The target is the head-tail adaptor protein from Listeria.

Target sequence: MQKVNHDYFNDGVLYYGALKTVRDDNRKRSEDVFIEQGKLFYQEMSVREQDYMLVNAIGGNLTLKIKTPYRKEAQVYQKVKIGTDIYDVITIDPDRNIRLFWYLEKSGDDNE

Starting minibinder: SLEALEARLNGIHEYLSEVISAYREYSEQLDATGSEEEKAALRAAMMELLQLVKEGVADRRVTKAQIRRAQ

This is the structural model for those sequences.
Amino acid sequence: MQKVNHDYFNDGVLYYGALKTVRDDNRKRSEDVFIEQGKLFYQEMSVREQDYMLVNAIGGNLTLKIKTPYRKEAQVYQKVKIGTDIYDVITIDPDRNIRLFWYLEKSGDDNE
Amino acid sequence: SLEALEARLNGIHEYLSEVISAYREYSEQLDATGSEEEKAALRAAMMELLQLVKEGVADRRVTKAQIRRAQ
């Protein structure tokens, strides 16, 4: 049986963008606000041992691997929001500009 | 010069992207094969690619530090 190269991006919507620090002088605190720069439907991928080995070599802590349609504006310096969770981008593999594989680390992990 | 350091950093990013893509393609072949001999060869090639990733990441760290000092 020939493998069919269909992508089904039906697990939800992600937003990619930036965090902006805002100060609240009345409350004497600062907080980060997510500034959306784009959105993509995604499909969650199973994580394999070789995925952990790659991310370990890069220096990240892989918590989520996803696939999206190709978007040239998607960059590794951005943040990803899914629901209420914010992720750092460890790396993006653009797979010949057909689709993107995103290797994500949940923000706030103590991972230098 | 700062311009030369930024060009080097861009080259490192392009190099790492190519190595990571090759690693992913070998990973897909590893998942698809039933041959233990082929699996062993793919794992060896993937370990070499991981070493290239580690070296590229180290080069990136040094180059970024040099850029910070030049600014």

All structures and binding changes here are computed predictions, not measurements.

Q: How would S17->V and S27->F, both in the binder's first helix, change its engagement with the target?

A: They greatly weaken predicted engagement, and the binder cannot be placed reliably. S17 only grazes target P94, whereas S27 hydrogen-bonds to target Q50. Phenylalanine cannot make that bond and may crowd the site, though the swaps are not tested separately.

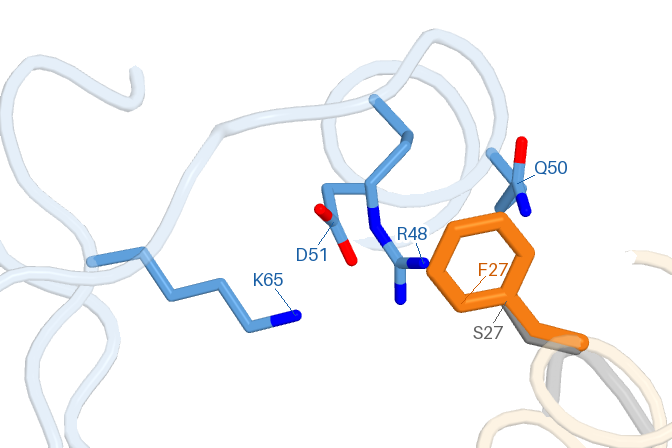
S27->F overlaid on the earlier pose near target R48, Q50, D51 and K65, with the old side chain gray, the new one orange and target residues blue. Dashes in these pictures mark polar contacts in a single prediction; the text goes by what most predictions agree on, which may be fewer bonds.

Q: What is the expected affinity change for the design with I20->L and Y23->N in helix 1?

A: A large decrease is expected, with no dependable pose. In the starting binder, both residues rest against target L54, and Y23 also packs against target Q50 and hydrogen-bonds to its backbone. Asparagine is probably too short to do both of tyrosine's jobs.

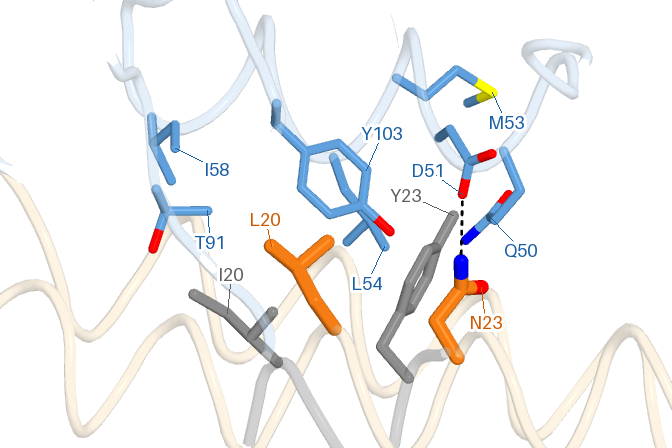
I20->L and Y23->N near target Q50, M53, L54 and I58.

Q: Which direction does binding move with I20->L, L30->K and D31->Y in helix 1?

A: Sharply downward, in the prediction. L20 keeps target L54 and adds D93, while K30 loses a faint contact with target Q50. Y31 still hydrogen-bonds to Q50, but being neutral, it gives up aspartate's salt bridge to target R48. That may be costly, although the whole binder also shifts, which blurs the cause.

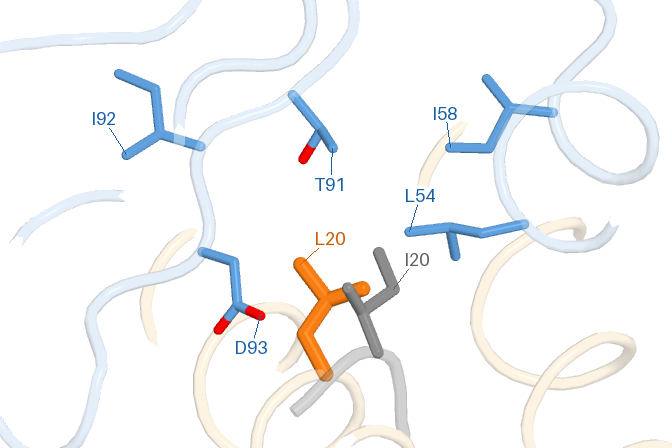
I20->L beside target L54, I58 and D93.

Q: What would I20->L and D31->R in helix 1, with V53->F in helix 2, do to engagement?

A: Modelled engagement becomes much weaker. R31 puts a positive charge beside target R48, probably turning attraction into repulsion. L20 again adds target D93, and the larger F53 trades target A57 for L54 and T91 while keeping I58. Binder R24 also loses its packing against target D93 and F101.

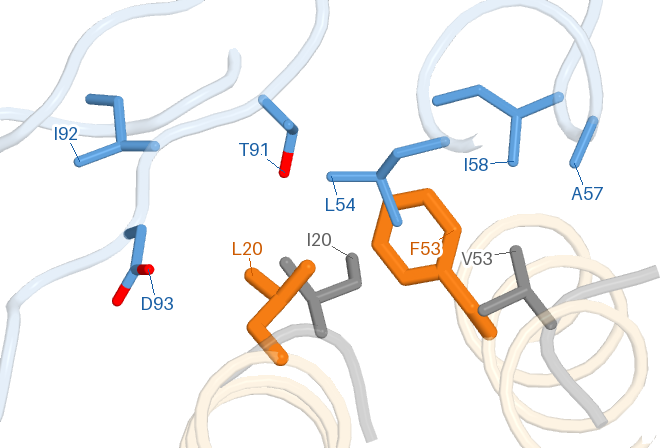
I20->L and V53->F among target L54, A57, I58, T91 and D93.

Q: What affinity change is expected from L50->N and K54->Q in helix 2?

A: A steep predicted drop, and no convincing placement on the target. Binder L50 ordinarily covers target M53 and L54, and K54 leans on target A57. A polar asparagine is likely a poor partner for this hydrophobic patch.

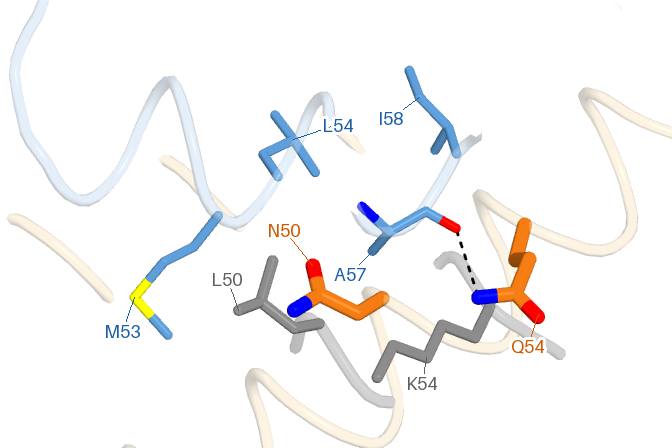
L50->N and K54->Q with target M53, L54, A57 and I58.

Q: Which way does binding move with E25->Q in helix 1 and L50->W in helix 2?

A: Predicted binding moves down. Neutral Q25 still touches target R96 but loses the salt bridge. W50 keeps target M53 and L54 and reaches A57. New contacts form elsewhere, yet binder Y23 and D31 lose their hydrogen bonds to target Q50, so making room for the large ring may unsettle other parts of the interface.

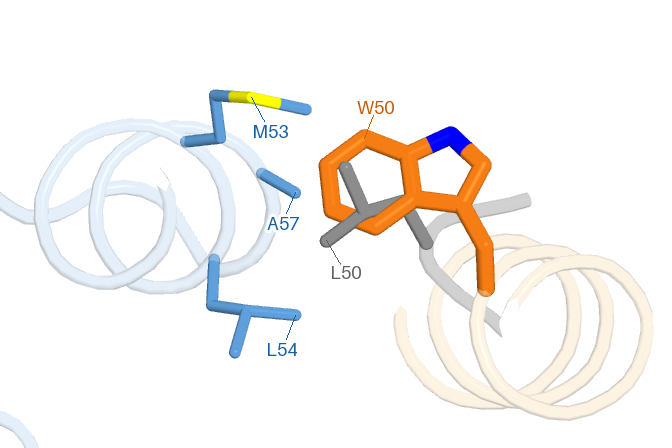
L50->W beside target M53, L54 and A57.

Q: How would S21->D, L30->Q and D31->P in helix 1 alter engagement?

A: They weaken computed engagement. D21 brings a negative charge close to the target's acidic D93 and D95. P31 loses target R48 and Q50, and the bond from binder S27 to Q50 goes too. Q30 merely brushes Q50, as leucine does. Repulsion, lost bonds and proline's strain on a helix could all contribute.

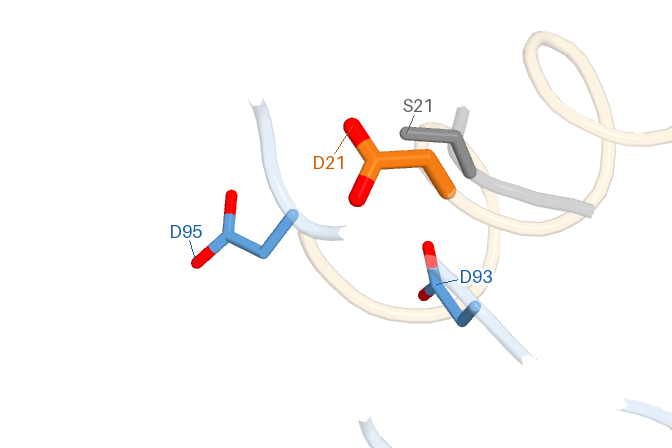
S21->D next to target D93 and D95.

Q: What is the expected effect on affinity of Y23->Q and E28->I in helix 1?

A: Affinity is expected to fall a long way, and the pose becomes uncertain. E28 only skims target F101, so the likelier cause is removing the Y23 ring from target Q50 and L54. Glutamine can hydrogen-bond, but it lacks that broad, rigid surface.

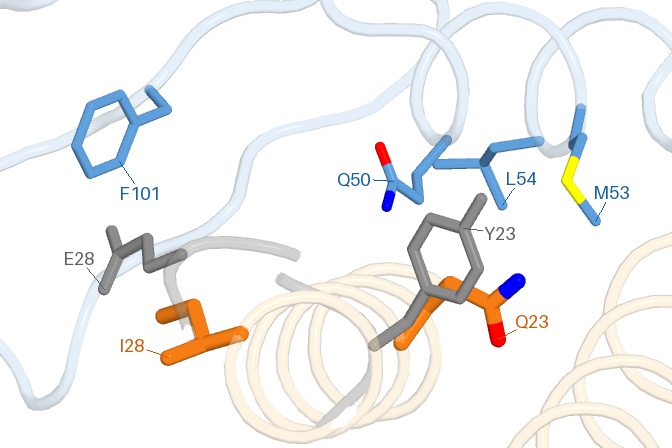
Y23->Q and E28->I near target Q50, M53, L54 and F101.

Q: Where does binding go with E18->Q in helix 1, plus M46->L and V62->A in helix 2?

A: Predicted binding goes strongly upward. This replaces the start as the best design so far, and all three swaps carry forward. The contacts do not explain the gain. Positions 18 and 62 have no stable contact with the target before or after, and L46 loses methionine's packing against target Q50. The salt bridges from binder R24 to target D95 and binder E25 to target R96 also disappear, as does the hydrogen bond from binder S27 to Q50.

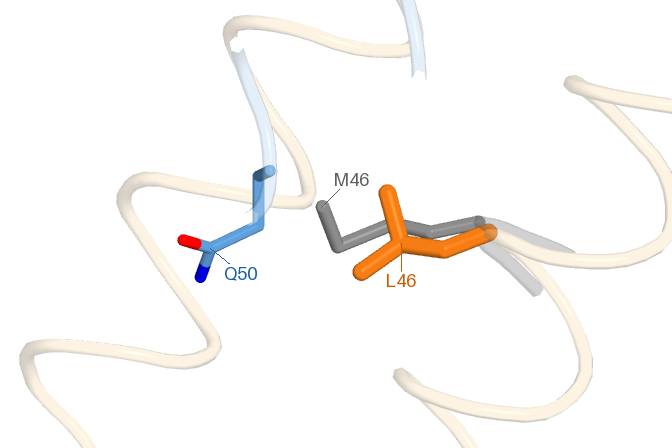
M46->L with target Q50.

Q: How would R24->L in helix 1 and L50->F in helix 2 change engagement?

A: Predicted engagement is far weaker than in the best design so far, with no trustworthy pose. R24 lies against target D93, D95 and F101 and forms a salt bridge with D93. Leucine offers this acidic patch no countercharge, and F50 may fit target M53 and L54 less well than L50 does.

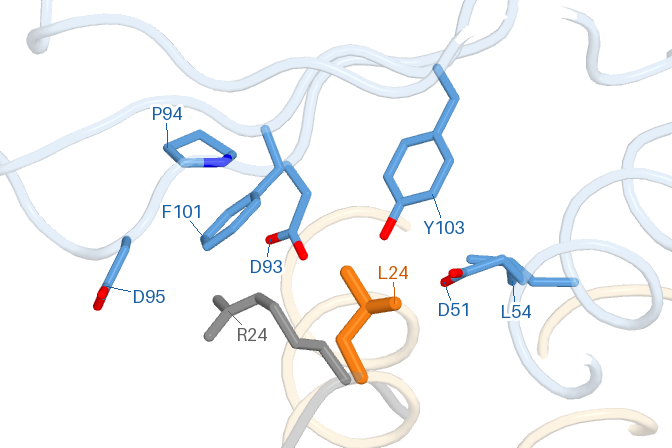
R24->L overlaid on the earlier pose near target D93, D95 and F101.

Q: What change in affinity is expected with L9->E in helix 1, plus M47->A and D59->E in helix 2?

A: A large computed decrease, which direct contacts hardly explain. Positions 9 and 59 have no lasting hold on the target either way, and A47 loses only a glancing touch on target M53. The effect may be indirect: binder I20 leaves target D93, binder L50 leaves target L54, and binder E25 sits near the like-charged target D95, although binder R24 regains its bridge there.

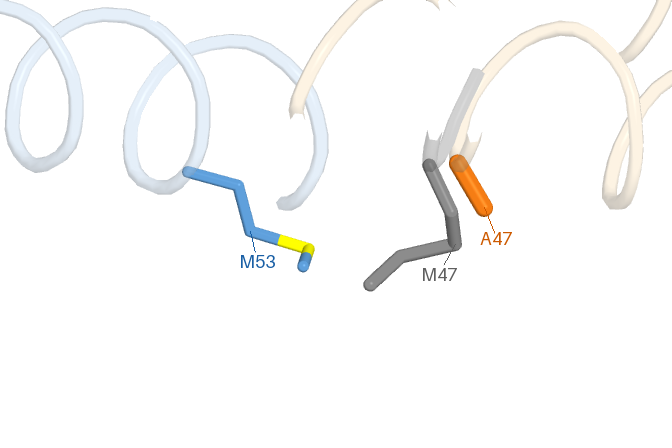
M47->A with target M53.

Q: In which direction do S17->G and Y23->T in helix 1 move binding?

A: Far downward, as modelled. G17 grazes target P94 just as serine does, but T23 loses tyrosine's backbone hydrogen bond to target Q50 and its packing against Q50 and L54. New bonds from binder S21 to target D93 and D95 apparently cannot compensate. Glycine may also loosen the helix.

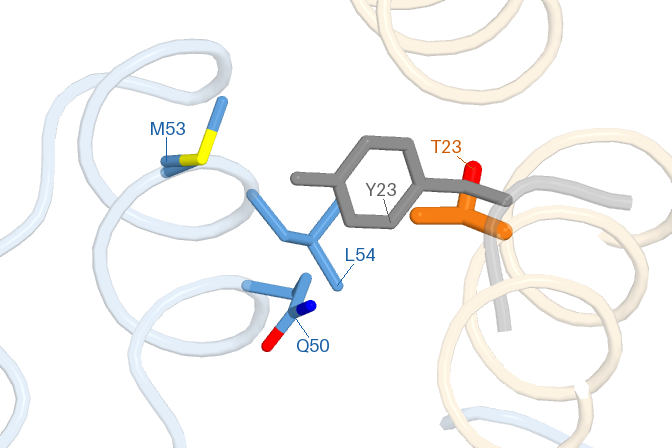
Y23->T near target Q50, M53 and L54.

Q: How would engagement respond to R24->F in helix 1, with L50->F and V53->L in helix 2?

A: It is predicted to weaken greatly, and no reliable pose emerges. F24 cannot replace arginine's salt bridge to target D93. The other swaps enlarge side chains that already meet target M53, L54, A57 and I58, so crowding may add to the loss.

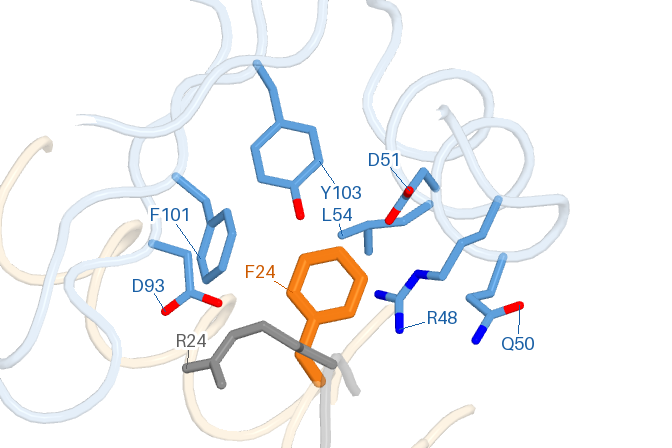
R24->F near target L54, D93, F101 and Y103.

Q: What is the expected affinity change for R24->G in helix 1 with L50->Y in helix 2?

A: A decrease is expected, though milder than with the other R24 swaps. G24 loses the salt bridge and scarcely reaches target D93. Y50 keeps target M53 but trades L54 for N56 and A57, hydrogen-bonding to N56. That bond, and a restored bridge from binder E25 to target R96, may soften the loss.

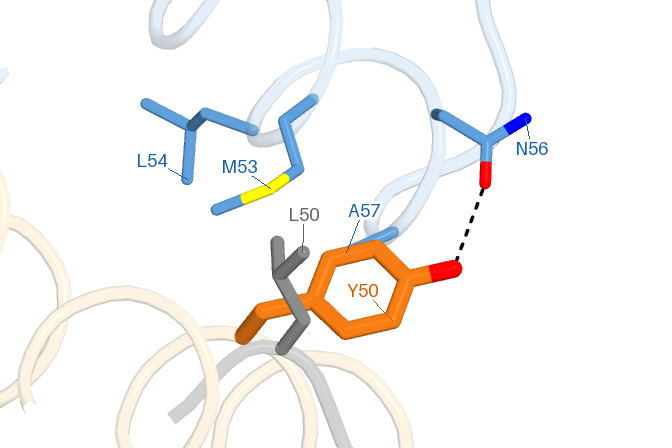
L50->Y beside target M53, L54, N56 and A57.

Q: Which direction does binding move with H13->K in helix 1 and A45->K in helix 2?

A: Upward, in the prediction, making this the best design so far, and both lysines are kept. Neither position makes steady contact with the target before or after, so contacts give no explanation. Added positive charge might help at longer range, but that is conjecture.

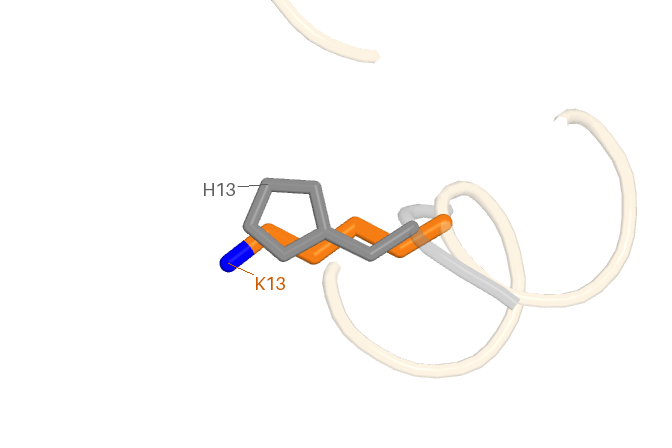
H13->K, with no target residue close enough to draw.

Q: How would S17->M and I20->N in helix 1 affect engagement?

A: They weaken modelled engagement severely. The binder shifts, and M17 rests on target I92, whereas serine brushes P94. N20 keeps target L54 but exchanges D93 for T91. A polar amide probably suits L54 poorly, and since the designs with leucine here also fall behind, isoleucine's shape may matter too.

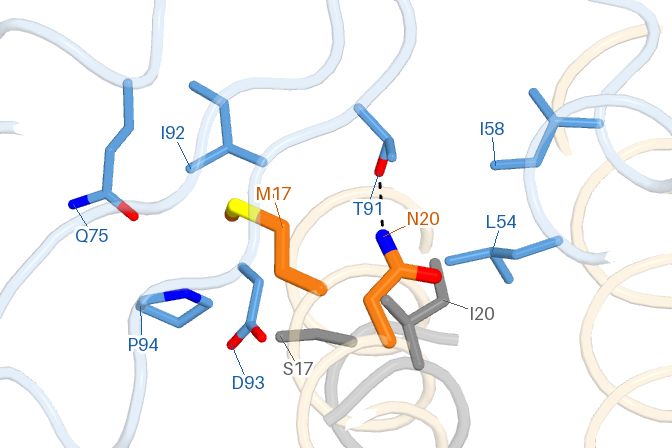
I20->N and S17->M among target L54, T91, I92, D93 and P94.

The best design overall carries H13->K, E18->Q, A45->K, M46->L and V62->A. It is predicted to bind far better than the start, with a confidently modelled interface.

Final sequence: SLEALEARLNGIKEYLSQVISAYREYSEQLDATGSEEEKAALRAKLMELLQLVKEGVADRRATKAQIRRAQ

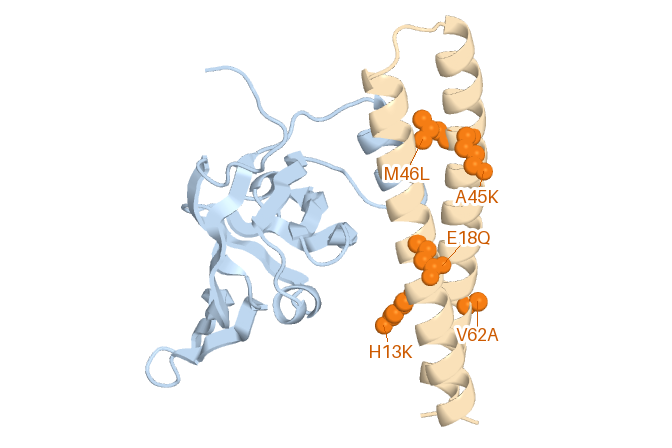
The whole final complex, with the target pale blue, the binder pale orange and the side chains that differ from the start as orange spheres.

For this target, the predictions favor a hydrophobic core of contacts flanked by matched charges. Binder I20, L50, V53 and V57 cover the target's M53, L54, A57 and I58 with modest aliphatic side chains, helped by binder K54 against A57. Tyrosine at binder position 23 supplies both packing and a hydrogen bond to the backbone of target Q50, with a small serine at 27 alongside. Arginine at 24 pairs with target D93, and aspartate at 31 with target R48 and Q50.

The predictions disfavor designs that shrink Y23, remove the charge of R24 or D31, place like charges near target R48, D93 or D95, or put aromatic rings or asparagine at the aliphatic positions. Because every design combines swaps, these preferences remain inferences. Both predicted gains leave the central residues intact and change positions at the edge of the interface or away from it.